Interviewer: The starting design is a 68-residue minibinder: QSRFRSYSDVADFLADYLAEHGRGEGETAEEAAERVIKSDPEFYEYYLSTDPDELFNFVVNFVRNFFR

Its target is an acyl-CoA thioester hydrolase from Alphaproteobacteria: MTERLPPLPHAAYAWHYETAPRWADSDIYGHVNNVTYLSYFDTAMNIALVEHGALDLSASASAPIGLVVQNGAQFFREITFPASLSVGVRIEAIGRTSLTWGFGLFDLGAGACAARGRIVHVYVDRASRRPTPLTAELRHCAEALFRDPANDTEETS

Predicted structure:
């Protein structure tokens, strides 16, 4: 049984990506499907990597790839279409071959954290499929986005 | 200070251990996981102090995905 994590304030995250639900993300009453929240996290993570020079979409086939080895989310509030959203992104742990990503999904109109997510990536050599050390670019990106969870203060009310 | 504070630490430990020792001939992923978990007293203490079933499944899946 997984321990529940509290919502965190917007300021707990190092990098923020503004987005919005598509109509297709919603049911006929305008409630955004919770499964879609995971796609917002994944999208924001990859954009952060591109912007920090850690993911080159034109890169050779020899670059290490990140594989998801753990993924999770907690849902606090519904989002109703239309909405303005912010995805907070941070690195919570930097390993030799792995990164732990933390996310917050913020409903800007409501002024509240709607969901919290976590992804653990392990980077592997493409040929052997074995874990390999982080590239310098990826480590640099991770260091820039690092926010130690030990310093967290819970979102009040 | 414990070496194990997150699943990133666990992943690094597993990567190093399995790169050096490998998976035994005919050993199932579950058997490899049991061997790895018992191989290091500090990791074993972490295993007992966290969610043991979740961590065991994590190790099994790690072996299956990366050390076939």
């Amino acid at each position: 049984m997984t321990e529940r994590l509290p919502p965190l304030p917007h300021a707990a995250y190092a990098w923020h990506y503004e987005t919005a639900p598509r109509w297709a993300d919603s049911d006929i009453y305008g409630h955004v499907n919770n499964v879609t929240y995971l796609s917002y996290f994944d999208t924001a993570m990859n954009i952060a990597l591109v912007e920090h020079g850690a993911l080159d979409l034109s890169a050779s086939a020899s670059a290490p790839i990140g594989l998801v080895v753990q993924n999770g989310a907690q849902f606090f509030r519904e989002i109703t279409f239309p909405a303005s959203l912010s995805v907070g992104v941070r690195i919570e742990a930097i390993g030799r071959t792995s990164l732990t990503w933390g996310f917050g999904l913020f409903d800007l109109g409501a002024g509240a954290c709607a969901a919290r997510g976590r992804i653990v990536h392990v980077y592997v050599d493409r040929a052997s499929r074995r874990p390999t050390p982080l590239t310098a670019e990826l480590r640099h990106c991770a260091e820039a986005l690092f926010r130690d969870p030990a310093n967290d203060t819970e979102e009040t009310s | 200070q414990s070496r194990f504070r997150s699943y990133s630490d666990v992943a690094d430990f597993l990567a190093d251990y399995l790169a050096e020792h490998g998976r035994g001939e005919g050993e199932t992923a579950e058997e490899a996981a049991e061997r790895v978990i018992k191989s290091d007293p500090e990791f074993y203490e972490y295993y007992l102090s966290t969610d043991p079933d979740e961590l065991f499944n994590f190790v099994v899946n790690f072996v299956r995905n990366f050390f076939r």

How does the binder sit?

Designer: The predictions can't place it reliably, so its contacts are unknown. All structures and outcomes here are computed from modelled interfaces, not measured. The start is our working design until a variant beats it.

Interviewer: Is the binder improved by D53E, in its fourth helix?

Designer: It appears not; predicted binding hardly changes. The side chain lengthens and keeps its charge, and the placement stays uncertain.

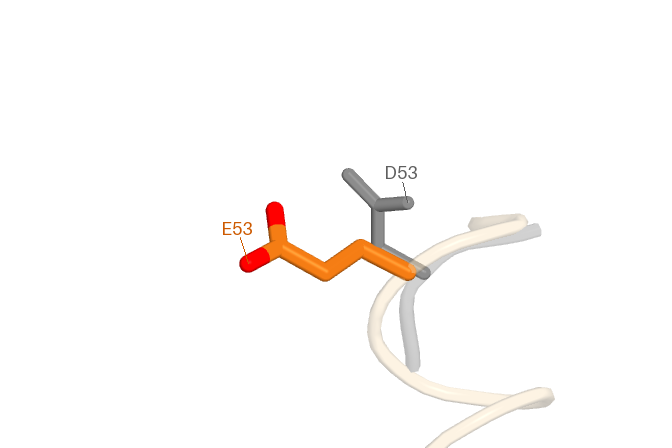
Binder mutation D53E, with the old side chain gray and the new orange; target residues are blue in close-ups, but none is near enough here. These views use one predicted model apiece and draw its polar contacts as dashes; the text follows the consensus of the predictions, so the two can differ.

Interviewer: Does S6T, in the loop before the first helix, disrupt association with the target?

Designer: No, predicted association is essentially unaffected. The extra methyl group doesn't settle the binder.

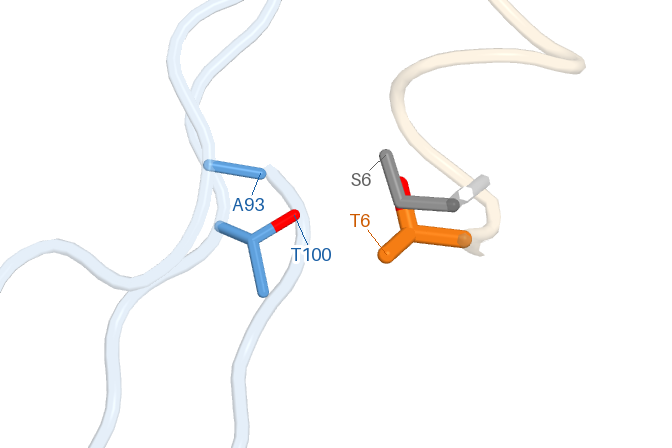
Binder mutation S6T, with target A93 and T100.

Interviewer: Give a verdict on S8E, in the first helix: tighter, looser, or the same binding?

Designer: Looser, by prediction. Glutamate adds bulk and charge, but without a dependable pose I can't say which matters.

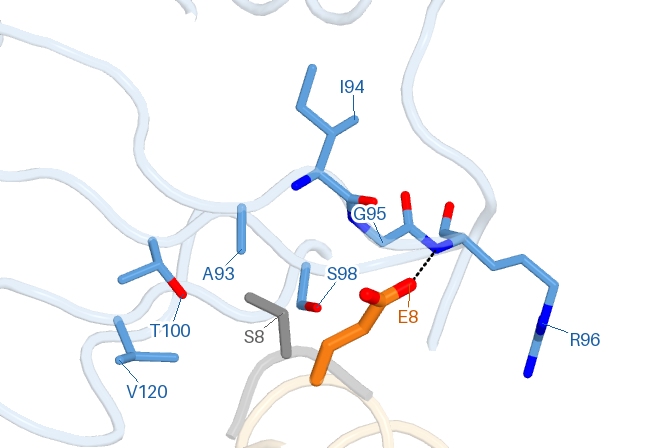
Binder mutation S8E, with target residues including A93, S98 and T100.

Interviewer: Does D16G/F58V, in the first and fourth helices, improve the binder?

Designer: It appears not; computed binding worsens. Glycine and valine generally suit helices poorly, but the pose remains unresolved and the mutations can't be judged separately.

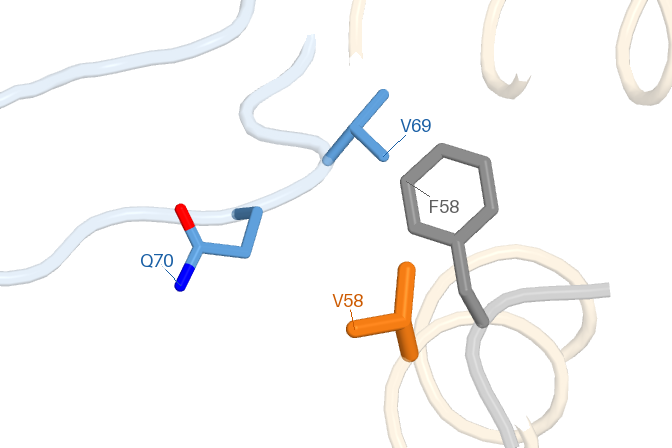
Binder mutation F58V, with target V69 and Q70.

Interviewer: Does D12L, in the first helix, disrupt association?

Designer: Yes, the modelled association weakens. An acidic side chain becomes hydrophobic, with no reliable contacts to explain the loss.

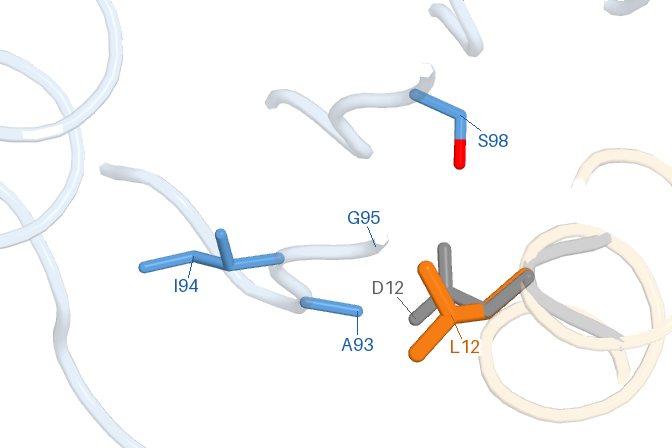
Binder mutation D12L, the old binder overlaid on the new pose, with target A93, I94, G95 and S98.

Interviewer: And D12S: tighter, looser, or the same?

Designer: Predicted to be looser, and still unsettled. A small polar residue apparently doesn't replace the aspartate either.

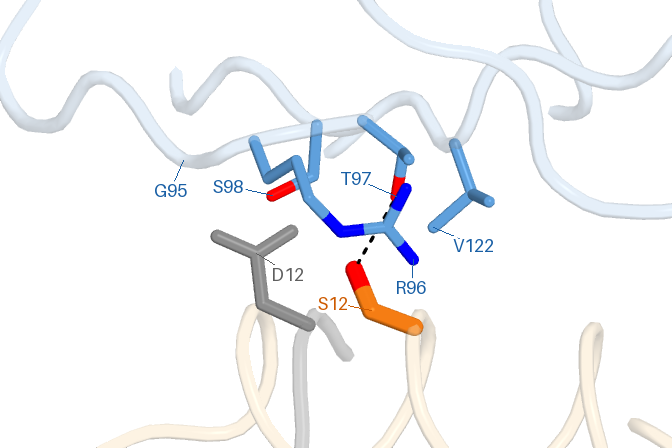
Binder mutation D12S, with target G95 through S98 and V122.

Interviewer: Is Y7V/F67R, in the first and fourth helices, an improvement?

Designer: It appears not; predicted binding worsens. Both positions lose aromatic rings, but with no trustworthy placement the cause stays open.

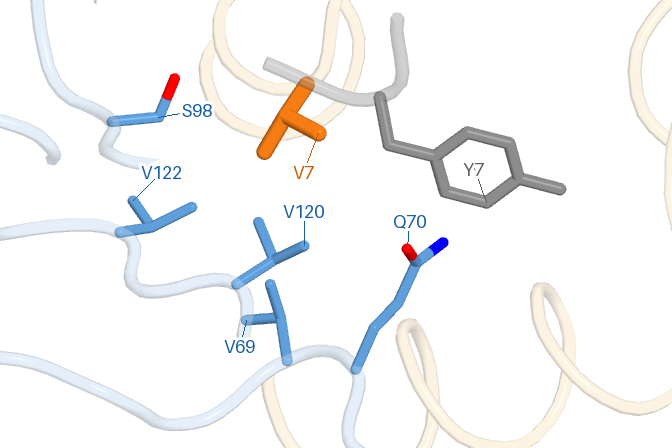
Binder mutation Y7V, with target V69, Q70, S98, V120 and V122.

Interviewer: Does F66L, late in the fourth helix, disrupt association?

Designer: No, computed association is about the same with the smaller hydrophobic residue. The pose remains uncertain.

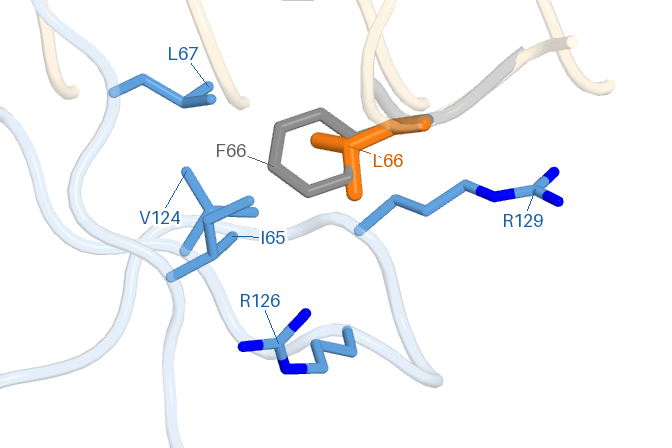
Binder mutation F66L, the old binder overlaid on the new pose, with target residues including L67, V124 and R129.

Interviewer: What's the verdict on S6Q/D12G?

Designer: Looser, the prediction says. Losing D12 would fit the earlier results, but S6 changes too, and there is no firm interface to inspect.

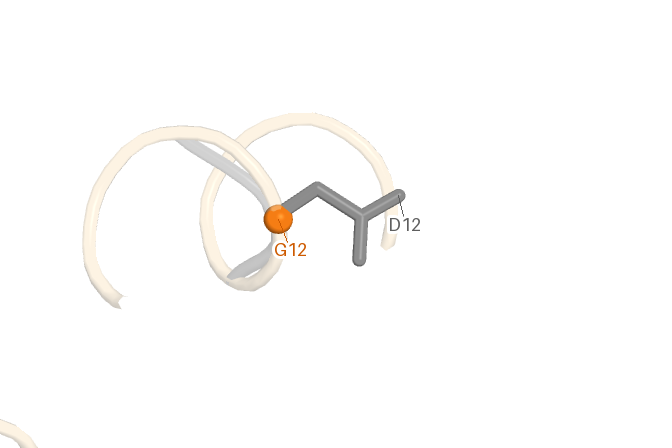
Binder mutation D12G, the old binder overlaid on the new pose, with no target residue close enough to draw.

Interviewer: Is the binder improved by S8H/E54Q, in the first and fourth helices?

Designer: It appears not; modelled binding worsens. One mutation adds a ring and the other removes a charge, and the uncertain pose can't separate their effects.

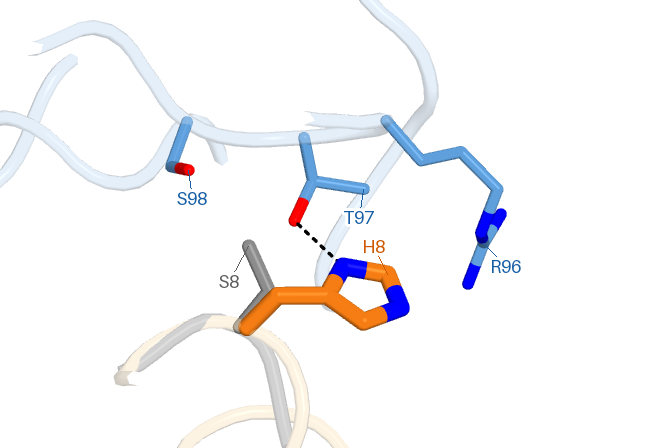
Binder mutation S8H, the old binder overlaid on the new pose, with target R96, T97 and S98.

Interviewer: Does D12N disrupt association?

Designer: Yes, predicted association suffers. Asparagine has roughly aspartate's shape without its charge, so the carboxylate may matter, though the binder still can't be placed. The start remains the working design.

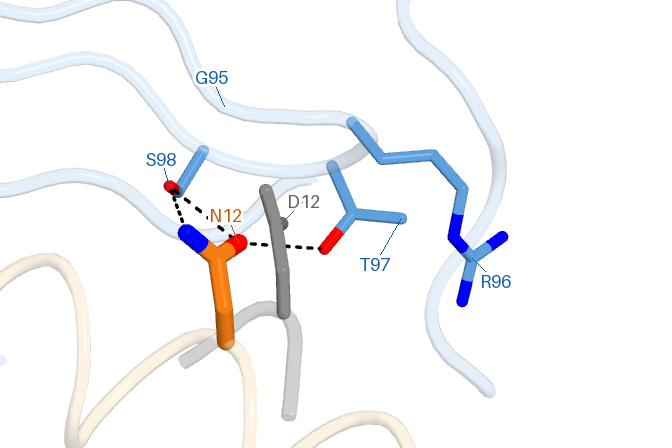
Binder mutation D12N, with target G95 through S98.

Interviewer: Give a verdict on K38E/Y47F, in the second and third helices.

Designer: Tighter, by prediction, and this becomes the working design. The binder now has a well-defined pose, yet neither E38 nor F47 consistently touches the target, so their contacts don't explain the gain. The pair may act through the binder's own fold, and neither can be credited alone.

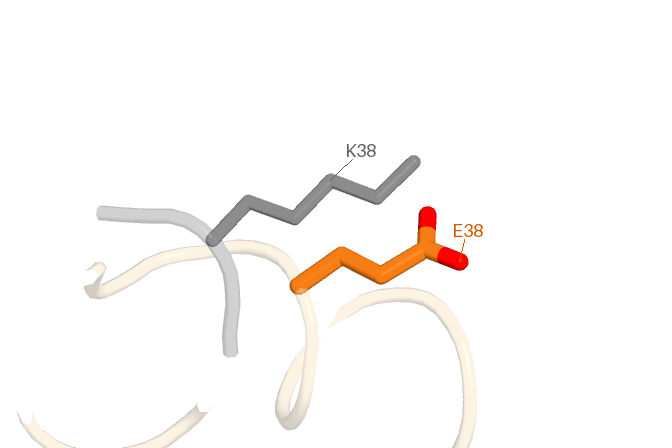
Binder mutation K38E, with no target residue close enough to draw.

Interviewer: What does binder D12 touch in this pose, and does D12L improve the design?

Designer: D12 rests against target G95 and R96, and hydrogen-bonds to the backbone of R96, T97 and S98 and the side chains of T97 and S98. Leucine appears to be no improvement; predicted binding is far worse. The defined pose is lost, probably because a hydrocarbon side chain can't accept the hydrogen bonds this loop offers.

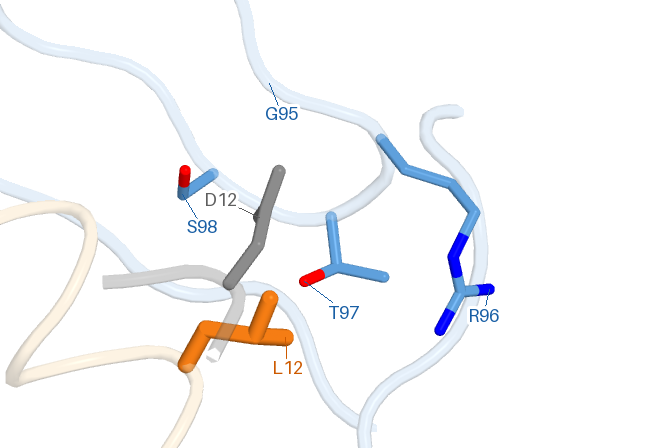
Binder mutation D12L, with target G95 through S98.

Interviewer: Binder N61, in the fourth helix, only grazes target V69. Does N61E disrupt association?

Designer: No, association is predicted to be strongly promoted, and N61E joins the working design. E61 lies against target Q70 and hydrogen-bonds to it and to the backbone of target N71. The longer side chain probably reaches polar groups on this strand that asparagine misses.

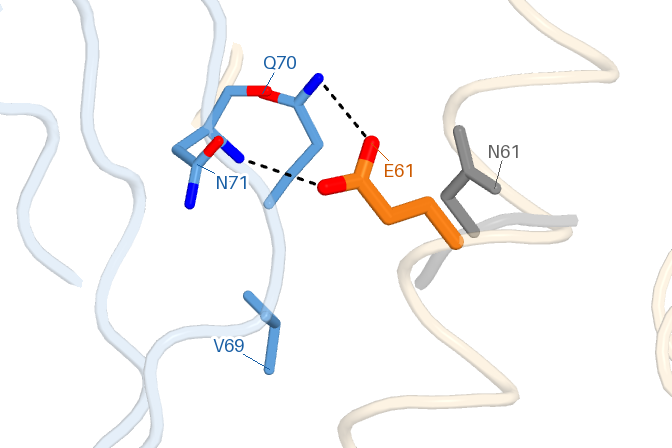
Binder mutation N61E, with target V69, Q70 and N71.

Interviewer: Binder D12 keeps its contacts with target G95 through S98. With E61 present, is D12S tighter, looser, or the same?

Designer: Looser in the prediction, so D12 stays. The binder adopts a different pose, where S12 merely brushes target A93, I94, G95, S98 and T100. A short hydroxyl side chain presumably can't sustain the network that the carboxylate holds.

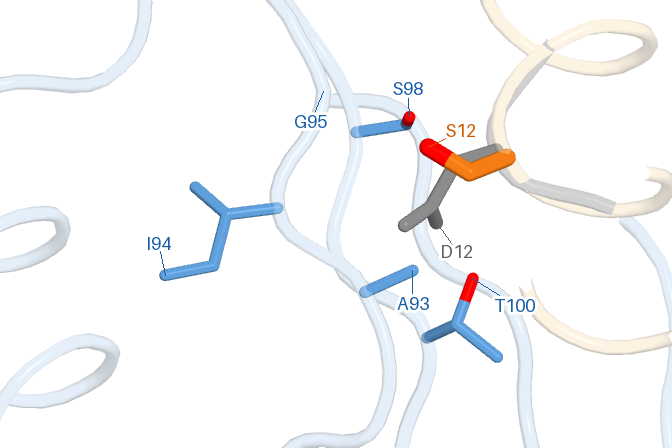
Binder mutation D12S, the old binder overlaid on the new pose, with target residues including A93, G95 and S98.

Interviewer: Binder S8 sits against target A93 and hydrogen-bonds to the backbone of A93 and T100. Its side chain and backbone also bond to target S98 and T100. Is S8N an improvement?

Designer: It appears not; computed binding is much worse, and the binder can no longer be placed reliably. Asparagine is polar too, but probably too large for serine's spot, which would also fit the S8E result.

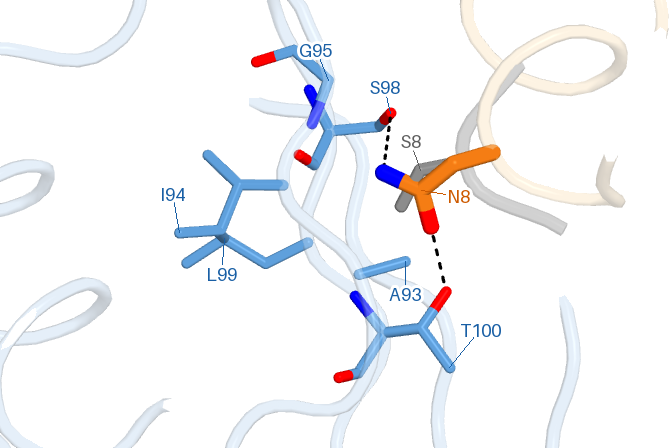
Binder mutation S8N, with target residues including A93, S98 and T100.

Interviewer: Binder S6 lightly touches target A93. Does S6T disrupt association in this design?

Designer: No, predicted association is promoted, and S6T is carried forward. T6 nestles against target A93, and neighbouring binder Y7 gains a hydrogen bond to target R118. The methyl group may fill a small gap. It made no clear difference in the starting design, which suggests that it helps only once the binder is seated.

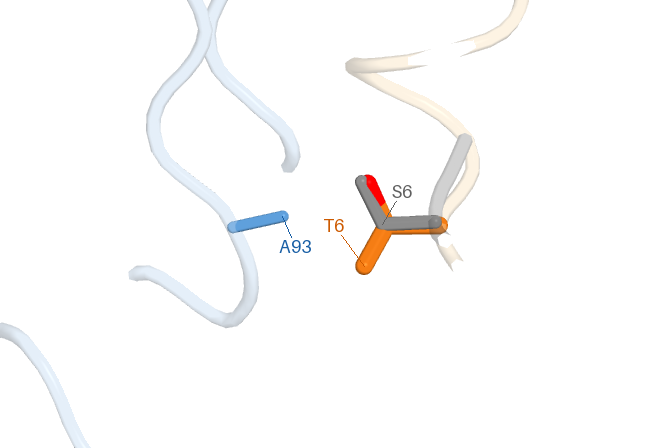
Binder mutation S6T, with target A93.

Interviewer: Binder A11, in the first helix, makes slight contact with target S98, V120 and V122. Your verdict on A11T?

Designer: Far looser, as modelled, and the pose becomes uncertain. Light contact needn't mean spare room: branched threonine may crowd the target's strands or unsettle the helix carrying binder S8 and D12. Alanine stays.

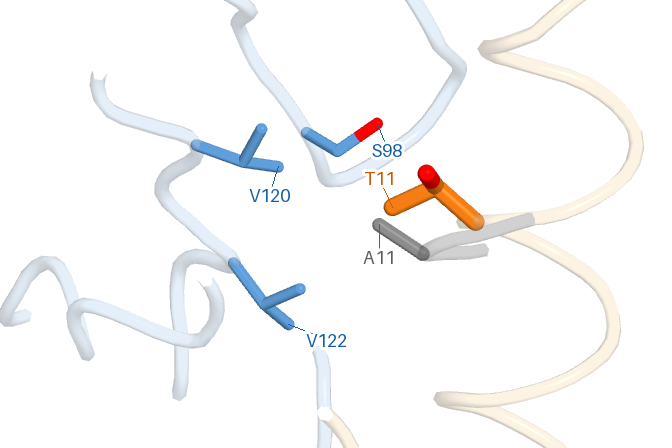
Binder mutation A11T, with target S98, V120 and V122.

Interviewer: Binder F58 presses against target Q70 and V120. Is the design improved by F58L?

Designer: It appears not; predicted binding worsens sharply. L58 still meets Q70 but loses V120, and binder E61 loses its hydrogen bonds to target Q70 and the N71 backbone. The ring probably both spans the strands and keeps the fourth helix positioned for those bonds.

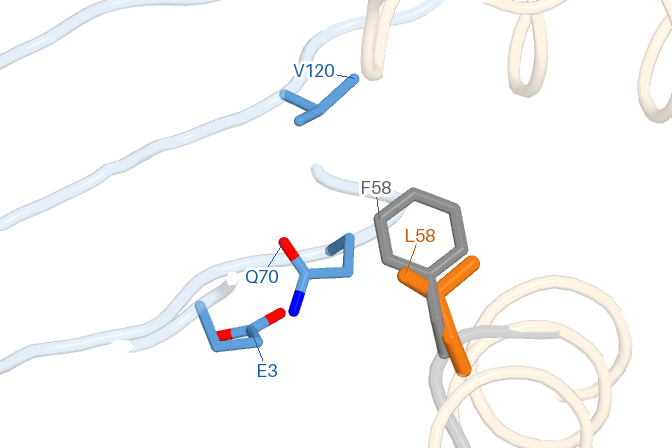
Binder mutation F58L, with target E3, Q70 and V120.

Interviewer: Which design is best overall?

Designer: The one carrying S6T/K38E/Y47F/N61E, which has a confidently modelled interface and is predicted to bind far better than the start: QSRFRTYSDVADFLADYLAEHGRGEGETAEEAAERVIESDPEFYEYFLSTDPDELFNFVVEFVRNFFR

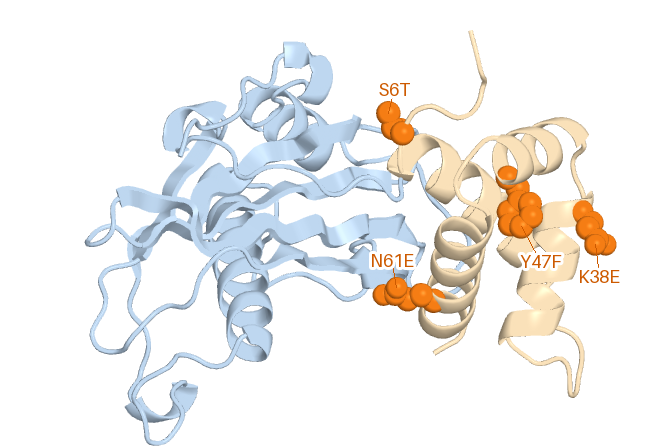
The whole final complex, with the target pale blue, the binder pale orange and the side chains that differ from the start as orange spheres.

Interviewer: So what does this target want from a binder?

Designer: The predictions favor two helices lying across its strands and adjoining loops. On the binder's first helix, they favor aspartate at 12 to hydrogen-bond with target R96 through S98, a small serine at 8 against target A93, S98 and T100, and alanine at 11. Just before that helix, threonine at 6 suits target A93. On the fourth helix, they favor an aromatic ring at 58, over target Q70 and V120, and glutamate at 61, reaching target Q70 and N71.

Other modelled contacts are less well tested. Binder Y7 lies against target T100 and R118, binder D16 forms a salt bridge with target R96, and binder A15 and A19 meet target P131. Binder F62 covers target V69 and V122, binder N65 hydrogen-bonds to the V69 backbone, and the backbones of binder F66 and R68 bond to target R129.

The predictions also favor keeping binder E38 and F47 together, although neither makes steady contact. They argue against larger side chains at binder positions 8 and 11, smaller aliphatic ones at 58, and giving up the carboxylate at 12.